Scientist: One aspartate stands out on this target, a DUF2147 domain-containing protein from Hyphomicrobiales. It sits in a short loop, and three side chains of the starting antibody Fv converge on it.

The target sequence is: MNRRTSFLLAFPLAAAPGLAEASELAGVWARGDGKARVLVEQCGDDLCATNVWVRPGTRNERVGDTLVMDVDPVGPSRYEGRARDVRRGLTYSMEISLDGAAMETRGCILGKLICRSANWTSLN

The starting Fv is: VH: EVQLVQSGAEVKKPGASVKVSCKASGYTFTRYKMHWVRQAPGQGLEWIGYIRTSRGSITYRRKFQGRVTMTADTSTSTVYMELSSLRSEDTAVYYCARAGRGIYLRDYLDYWGQGTLVTVSS VL: DVQVTQSPSSLSASVGDRVTITCRSSQSVNRPNLPYQVSWYLHKPGKAPQLLIYETSNRASGVPDRFSGSGSGTDFTLTISSLQPEDFATYYCQQDYHGRVTFGQGTKVEIK

Backbone model:
């Protein structure tokens, strides 16, 4: 008496199919000057690098500052394209290279006459 | 010169599938997304979806989800769009179009194929 | 989700007329701090669409300077300052939202 079968089906945690394939660029990166850490993640069809930490006293950067990157692979662990600094309204060319847990970025304006580079370390 | 050359017209019966090709030349194929757009008789332009040719990722308009498949072959610089379970309302001219981007990183369709008429009739 | 609505749906005009077509978006911003932008196309029967204006105000290569675009927020305008015989066509505005493209319904410009 009292054969009540409760069907509590534990659905497996599905992998999230249809997420854009994780880019080797995705994750949290620390800038080599020690002033910022960014989260790189899919945002629409692009990648967004969002400041998740800025060293106290740093001028001209804020937590939440976002760089929208439209980049494509051009070789093994090498990417090229453009990036837009959303708050400043500046768009520049972008080159990215990965070597293990290290990343180098190079951004240029004015047809590559003015360039800045940064080195990053993965915090994953 | 940028060119997008599509496969020829097709006549299909309801329930069949059609696969349209779009061969690109005159630019670096993997640097640009390829969109597909159609126009049925007497109607406006209707977006179907795109493929990012560099890595094969796709985005489809929801009404086509489950019926459309887009692929890219980088060795031949060719994009394919396959539409299955065809209905009479799928009769249209189908276009491939390359997406450019300006400084606001918004897609615009700067070069278009010549169009492919697909007729679905009993 | 984002829809764009063109106005008018058709108009009749003479060569030399100034023509204005409007495009209104149902939403203004779809990504952090990226301003909403609209592109414009010309389409004639039997031909592929042709890009006229990209990112609101930039003329595509080879497009005559009688075509201009403007607008911001949710309201955008294509202007033809002096209509020519080759300009009788259907015009479409286009936006994107997270890579998803939407076209307006079209505006047919006909000879009066």
């Amino acid at each position: 008496m009292n054969r009540r079968t409760s069907f509590l089906l534990a659905f497996p945690l599905a992998a999230a199919p249809g997420l854009a394939e994780a880019s080797e660029l995705a994750g949290v990166w620390a800038r080599g000057d020690g002033k910022a850490r960014v989260l790189v993640e899919q945002c629409g069809d692009d990648l967004c690098a969002t400041n998740v930490w800025v060293r106290p006293g740093t001028r001209n950067e804020r937590v939440g500052d976002t760089l929208v990157m439209d980049v494509d692979p051009v070789g093994p662990s090498r990417y090229e394209g453009r990036a837009r600094d959303v708050r400043r309204g500046l768009t520049y060319s972008m080159e990215i290279s990965l070597d293990g847990a290290a990343m180098e970025t190079r951004g240029c304006i004015l047809g590559k006459l003015i360039c800045r580079s940064a080195n990053w370390t993965s915090l994953n | 010169e940028v060119q997008l050359v599509q496969s020829g017209a097709e006549v299909k019966k309801p329930g069949a599938s059609v696969k349209v090709s779009c061969k690109a030349s005159g630019y670096t194929f993997t640097r640009y997304k390829m969109h597909w757009v159609r126009q049925a008789p007497g109607q406006g332009l209707e977006w179907i979806g795109y493929i990012r040719t560099s890595r094969g990722s796709i985005t489809y308009r929801r009404k086509f989800q489950g019926r459309v498949t887009m692929t890219a072959d980088t060795s031949t610089s060719t994009v394919y769009m396959e539409l299955s379970s065809l209905r009479s309302e799928d009769t249209a001219v189908y276009y491939c179009a390359r997406a450019g981007r300006g400084i606001y990183l918004r897609d615009y369709l700067d070069y278009w194929g010549q169009g492919t008429l697909v007729t679905v009739s009993s | 989700d984002v829809q764009v609505t063109q106005s008018p749906s058709s108009l009749s005009a003479s060569v030399g007329d100034r023509v204005t077509i409007t495009c209104r978006s149902s939403q203004s911003v779809n990504r952090p701090n990226l301003p909403y932008q609209v592109s414009w196309y010309l389409h004639k029967p039997g031909k592929a669409p042709q890009l006229l204006i990209y990112e609101t105000s930039n003329r595509a290569s080879g497009v005559p300077d009688r075509f201009s675009g403007s607008g911001s927020g949710t309201d955008f305008t294509l202007t033809i300052s002096s209509l020519q015989p080759e300009d009788f066509a259907t015009y479409y505005c286009q936006q994107d939202y997270h890579g998803r493209v939407t076209f307006g319904q079209g505006t047919k410009v006909e000879i009066k």

Colleague: That is target Asp45, met by VH Lys33, Tyr50 and Arg52. Numbering runs sequentially along each chain, and antibody residues carry a VH or VL label. All structures and binding outcomes here are computed predictions, not measurements. Each round is compared with the parent sequence, the best design up to that point.

Scientist: What does VH R101K, in CDR-H3, do?

Colleague: Predicted affinity falls, so the arginine stays. VH Arg101 forms salt bridges with target Asp46 and Asp70, and its backbone hydrogen-bonds to target Arg82. The lysine variant cannot be placed reliably. Since the charge is preserved, the loss may reflect shape: arginine's broad guanidinium group can span two carboxylates more readily than a single amine.

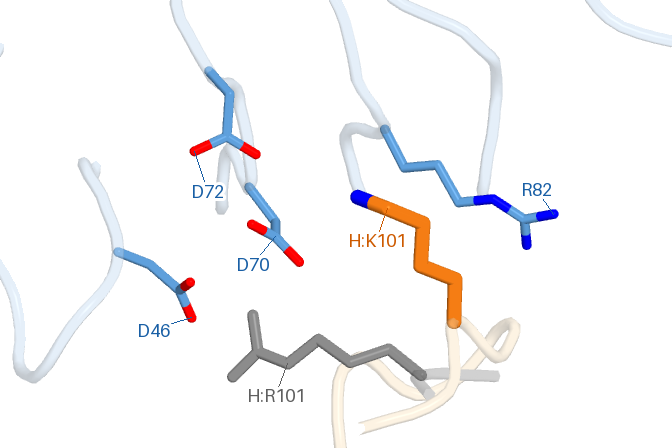
VH R101K is shown with target Asp46, Asp70 and Arg82, with the old side chain gray, the new one orange and target residues blue. Only one of the repeated predictions is pictured each time, with dashes for its possible hydrogen bonds; the text follows the consensus of the predictions, so the two can differ.

Scientist: How about VH T30R in CDR-H1 with VL P32Y in CDR-L1?

Colleague: Predicted binding is much stronger, and both edits enter the parent sequence. VL Pro32 only grazes target Val86, whereas the tyrosine hydrogen-bonds to target Glu41 and lies against Cys43, Cys48 and Thr66. VH Thr30 brushes target Asp72, and its replacement finds no lasting partner. Elsewhere, VH Leu105 trades target Val68 for Arg82 and Ala83. The contacts point toward the tyrosine, but this round cannot separate the edits.

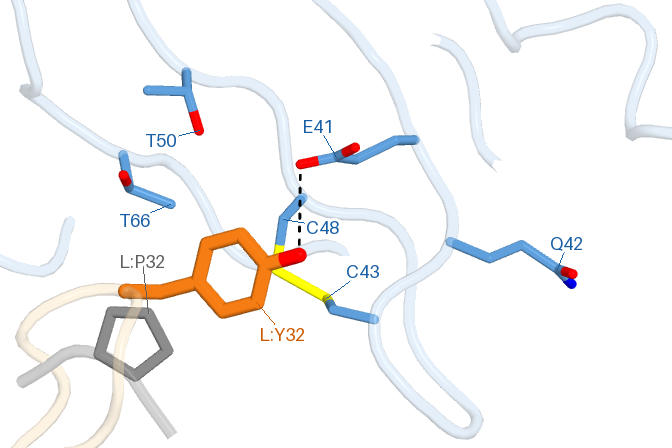
VL P32Y is shown with target Glu41, Cys43, Cys48 and Thr66.

Scientist: And VH G102Y with VH L105K, both in CDR-H3?

Colleague: Predicted affinity is far lower, so neither is kept. In the parent sequence, the VH Gly102 backbone bonds to target Arg82, and VH Leu105 rests on target Arg82, Ala83 and Arg84. The variant has no trustworthy bound arrangement. A ring might crowd the backbone contact, and lysine might be repelled by those arginines.

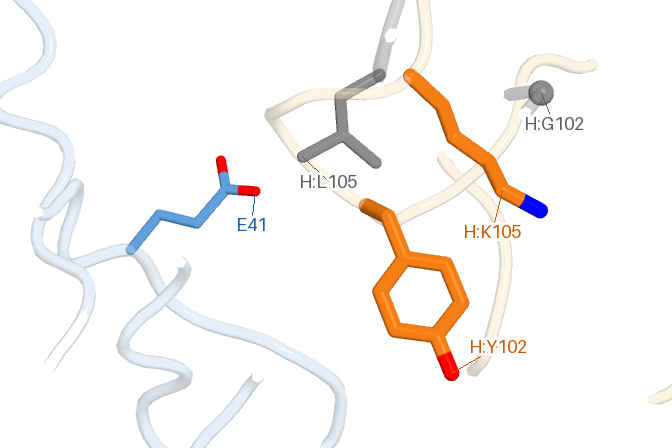
VH G102Y and L105K are shown with target Glu41, the old binder overlaid on the new pose.

Scientist: What comes of VH Y104I in CDR-H3 with VL H98K in CDR-L3?

Colleague: The pair is predicted to weaken binding greatly and is dropped. VH Tyr104 leans on target Arg84. VL His98 fits against target Cys43, Gly44 and Val68, hydrogen-bonds to Asp46 and pairs backbone to backbone with Asp45. The variant's placement is too uncertain to say which contacts survive.

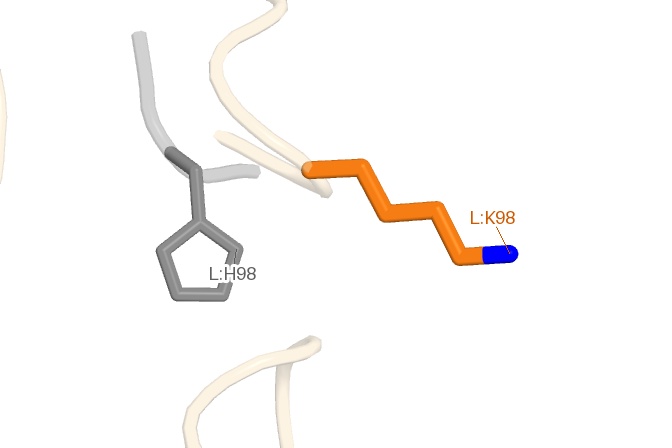
VL H98K is shown with the old binder overlaid on the new pose and no target residue near enough to draw.

Scientist: What about VH T53L, in CDR-H2?

Colleague: Predicted affinity rises, and the leucine is carried forward. Neither side chain makes a consistent contact with the target, so the contacts do not explain the gain.

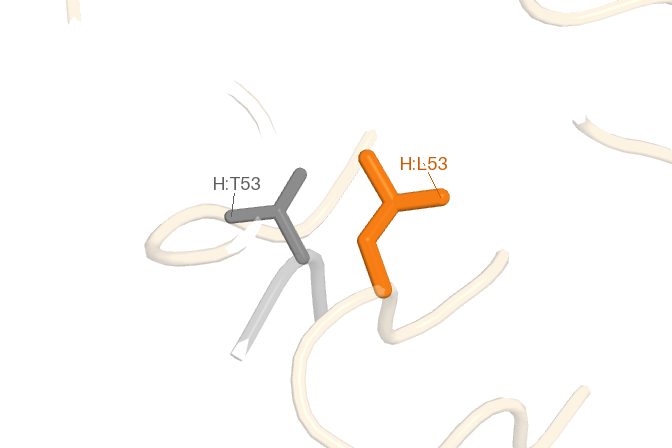
VH T53L is shown with no target residue within drawing range.

Scientist: How does VH Y50K in CDR-H2 fare with VH I103Y in CDR-H3?

Colleague: Predicted binding is much weaker, and the parent sequence stands. VH Lys50 replaces tyrosine's hydrogen bond to target Asp45 with a salt bridge. VH Tyr103 adds contacts with target Thr91 but loses isoleucine's backbone bond to target Arg84. The antibody shifts, and VL Tyr32 loses its bond to target Glu41 and its packing against Thr66. Attractive local contacts may come at the expense of the wider fit.

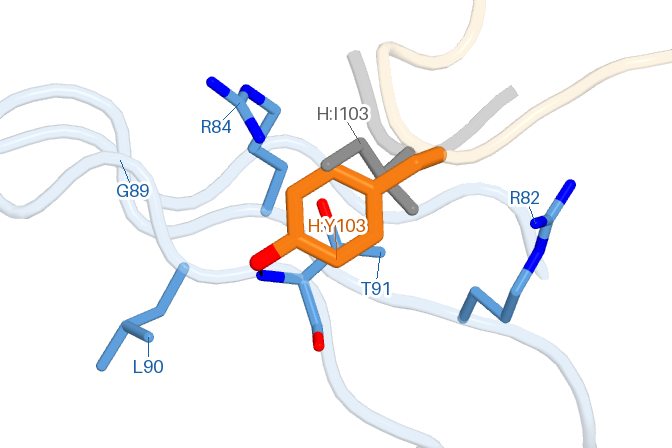
VH I103Y is shown with target Arg82, Arg84 and Thr91.

Scientist: And VH I58L, in CDR-H2?

Colleague: Predicted affinity is essentially unchanged, so isoleucine remains. It touches target Phe11, while leucine touches target Pro17 in a shifted pose. One hydrophobic contact seems about as useful as the other.

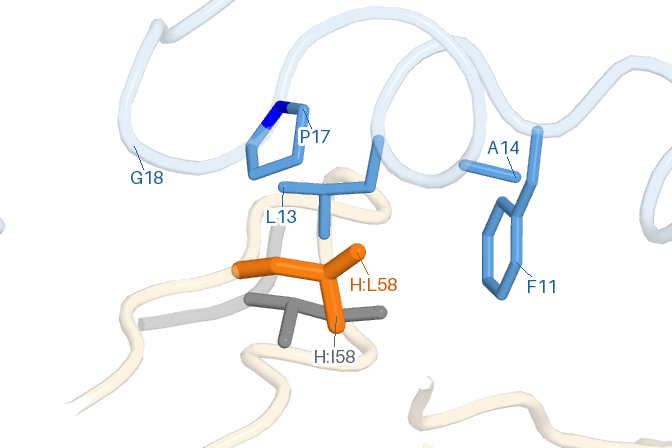
VH I58L is shown with target Phe11 and Pro17.

Scientist: What happens with VL Y32P alone?

Colleague: Predicted affinity falls sharply, and tyrosine is retained. Proline touches target Thr66 and Val68 as the antibody moves, but the bond to target Glu41 and the packing against Cys43 and Cys48 are gone. This round isolates the position. Tyrosine probably suits it because its ring covers the cysteines while its hydroxyl reaches the carboxylate.

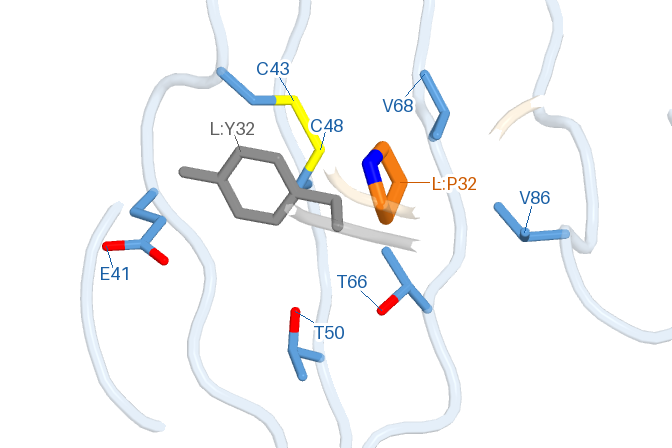
VL Y32P is shown with target Glu41, Cys43, Cys48, Thr66 and Val68.

Scientist: What of VH S54Y in CDR-H2 together with VH I103H?

Colleague: Together they are predicted to weaken binding substantially, and both are set aside. VH Tyr54 still touches target Asp72 but lacks serine's hydrogen bond to it. VH His103 keeps the backbone bonds to target Arg84 and Thr91. The pose moves, perhaps to accommodate the tyrosine, though either edit could be responsible.

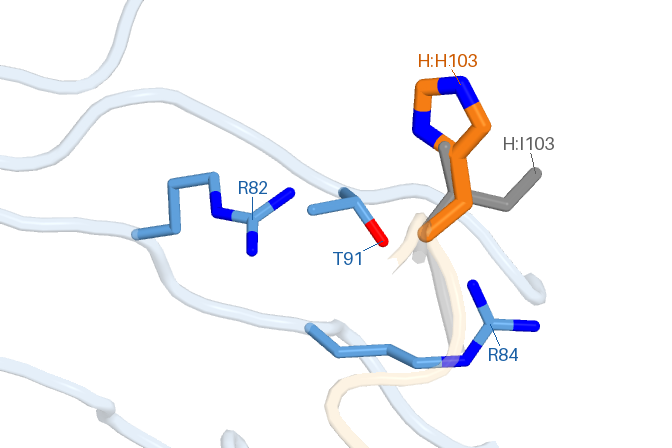
VH I103H is shown with target Arg82, Arg84 and Thr91.

Scientist: How about VH K33R in CDR-H1 with VH G102Q?

Colleague: Predicted affinity is much lower, so the parent sequence holds. There, VH Lys33 forms a salt bridge with target Asp45, and the VH Gly102 backbone bonds to target Arg82. No dependable pose emerges for the variant. Both edits add bulk, so crowding is plausible at either position.

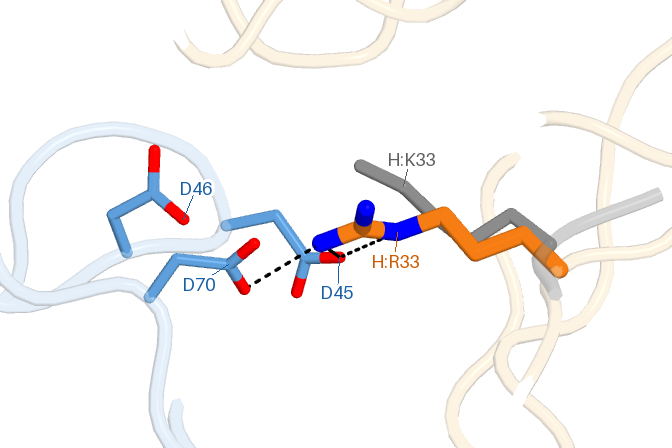
VH K33R is shown with target Asp45, Asp46 and Asp70.

Scientist: What does VH R52E, in CDR-H2, do?

Colleague: Predicted affinity falls steeply, and the edit is discarded. VH Arg52 makes salt bridges with target Asp45, Asp70 and Asp72. The glutamate variant cannot be positioned with confidence, but repulsion from that acidic cluster is the likely cause.

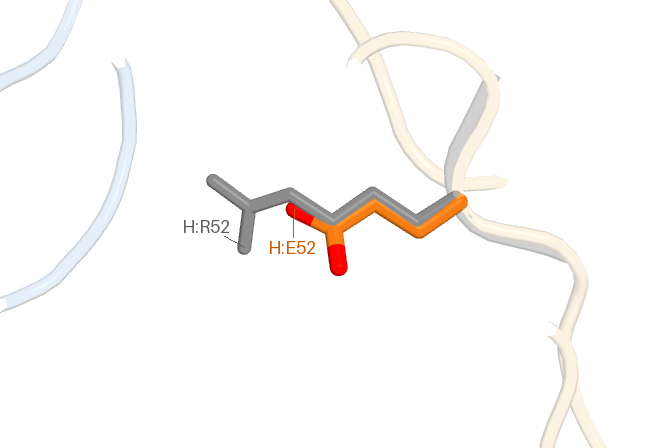
VH R52E is shown with the old binder overlaid on the new pose and no target residue close enough to draw.

Scientist: And VH Y104N with VL Q37L in CDR-L1?

Colleague: This pair is predicted to strengthen binding, and both join the parent sequence. VH Asn104 keeps tyrosine's packing against target Arg84 and adds a hydrogen bond, for which an amide is well suited. VL position 37 has no stable target contact before or after. In the adjusted pose, VH Ile103 and Leu105 settle against target Thr91, although VH Arg106 comes near the like-charged target Arg84. Neither edit can be credited alone.

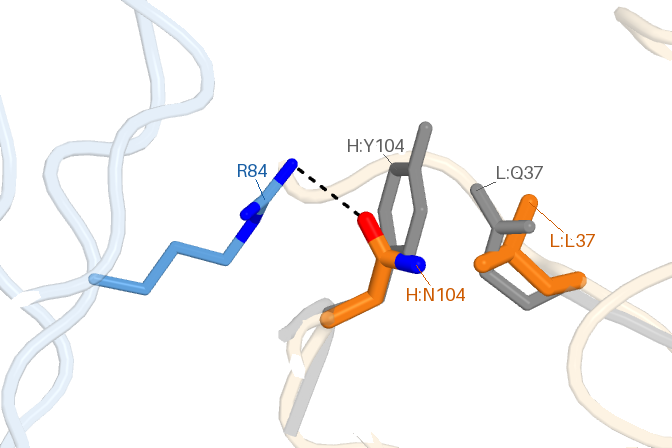
VH Y104N and VL Q37L are shown with target Arg84.

Scientist: What about VL Y32P combined with VL H98Q?

Colleague: Predicted binding is far weaker, and neither is adopted. The pose changes, and VL Pro32 keeps target Cys48 and Thr66 but loses Glu41 and Cys43. Of histidine's partners, VL Gln98 retains only target Gly44. Proline is already costly alone, so glutamine's share is unclear.

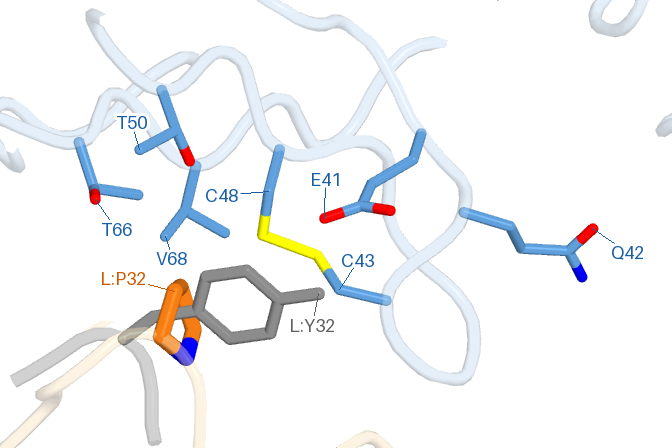
VL Y32P is shown with target Glu41, Cys43, Cys48 and Thr66.

Scientist: And VL H98K by itself?

Colleague: Predicted affinity is far lower, so histidine stays. Lysine touches only target Gly44, giving up the bonds to target Asp45 and Asp46 and the packing against Cys43, Asp46 and Val68. As the antibody shifts, VL Tyr32 also loses its bond to target Glu41. Even beside aspartates, positive charge apparently cannot replace a compact, hydrogen-bonding ring.

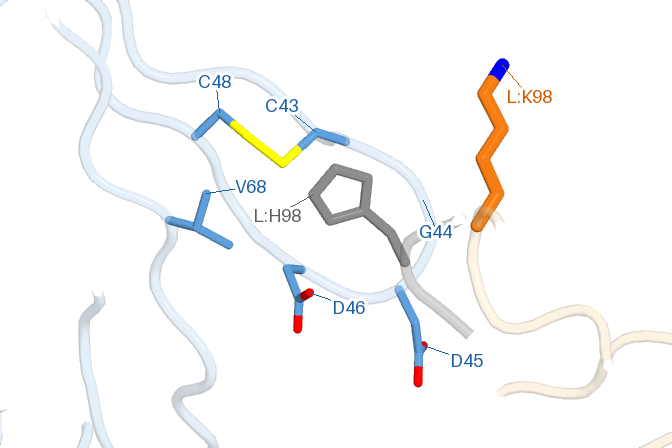
VL H98K is shown with target Cys43, Gly44, Asp45, Asp46 and Val68.

Scientist: How do VH S54F and VH N104R fare?

Colleague: They are predicted to weaken binding greatly and are left out. VH Ser54 hydrogen-bonds to target Asp72, and VH Asn104 to target Arg84, but neither replacement holds a contact in the altered pose. Phenylalanine lacks a hydroxyl, and arginine would face another arginine; either could contribute.

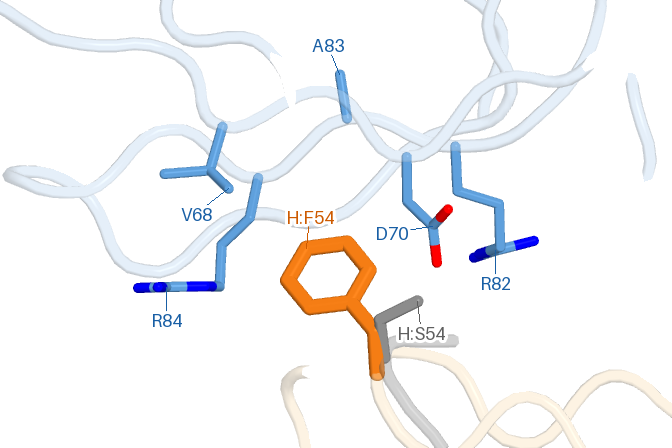
VH S54F is shown with target Val68, Asp70, Arg82 and Arg84, the old binder overlaid on the new pose.

Scientist: What comes of VH R55T in CDR-H2 with VH I103D?

Colleague: Predicted affinity stays about level, and the parent sequence is kept. VH Arg55 forms a salt bridge with target Asp45 and bonds to the backbones of target Asp45 and Val71; threonine retains only its packing against target Pro73. VH Asp103 keeps the backbone bond to target Thr91 and exchanges packing there for a salt bridge with target Arg82. The gains and losses may cancel.

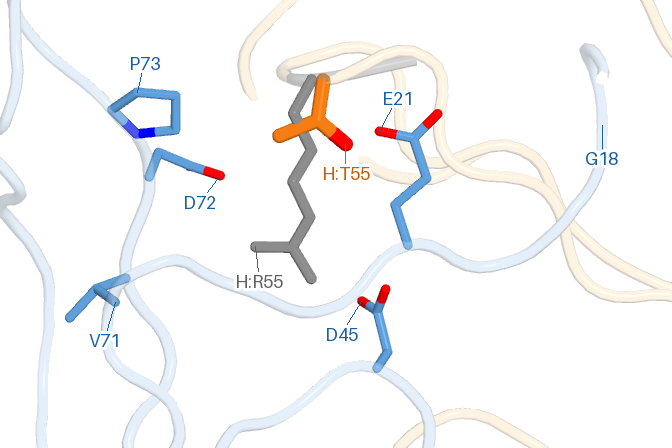
VH R55T is shown with target Asp45, Val71 and Pro73.

Scientist: Which design ranks highest overall?

Colleague: The one carrying VH T30R, T53L and Y104N with VL P32Y and Q37L. Its predicted affinity is far higher than the starting Fv's, and its interface is modelled with confidence.

Its sequence is: VH: EVQLVQSGAEVKKPGASVKVSCKASGYTFRRYKMHWVRQAPGQGLEWIGYIRLSRGSITYRRKFQGRVTMTADTSTSTVYMELSSLRSEDTAVYYCARAGRGINLRDYLDYWGQGTLVTVSS VL: DVQVTQSPSSLSASVGDRVTITCRSSQSVNRYNLPYLVSWYLHKPGKAPQLLIYETSNRASGVPDRFSGSGSGTDFTLTISSLQPEDFATYYCQQDYHGRVTFGQGTKVEIK

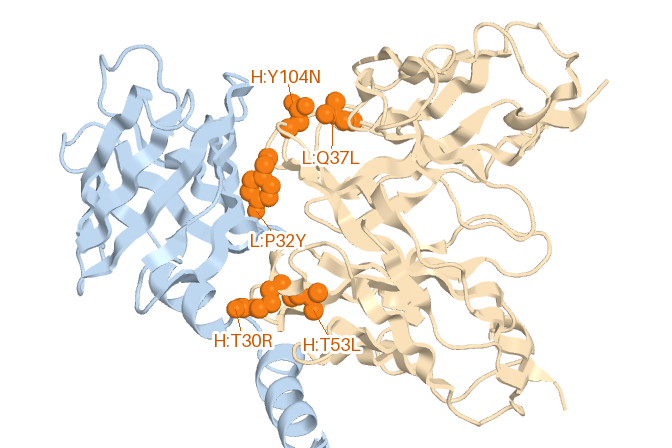
The whole final complex is shown with the target pale blue, the binder pale orange and side chains that differ from the start as orange spheres.

Scientist: So what does this target want from a binder?

Colleague: The predictions favor arginines at VH 52 and 101, facing the acidic patch of target Asp45, Asp46, Asp70 and Asp72. VH Lys33, Tyr50 and Ser54 add polar contacts there, though their edits all come in pairs. Near the target's cysteines, the preference is for rings that both pack and hydrogen-bond, namely VL Tyr32 and VL His98.

Along target Arg82, Arg84 and Thr91, the favored design uses backbone bonds from VH Gly102 and Ile103, a neutral amide at VH Asn104 and hydrophobic packing from VH Leu105, again on evidence from paired edits. VH Leu53 is favored without an evident contact.

The predictions argue against an acid at VH 52, lysine at VH 101 or VL 98, and proline at VL 32. More tentatively, they discourage bulk at VH 54 and 102 and positive charge at VH 104 and 105. Complementary charge appears to help only when the side chain's shape also fits.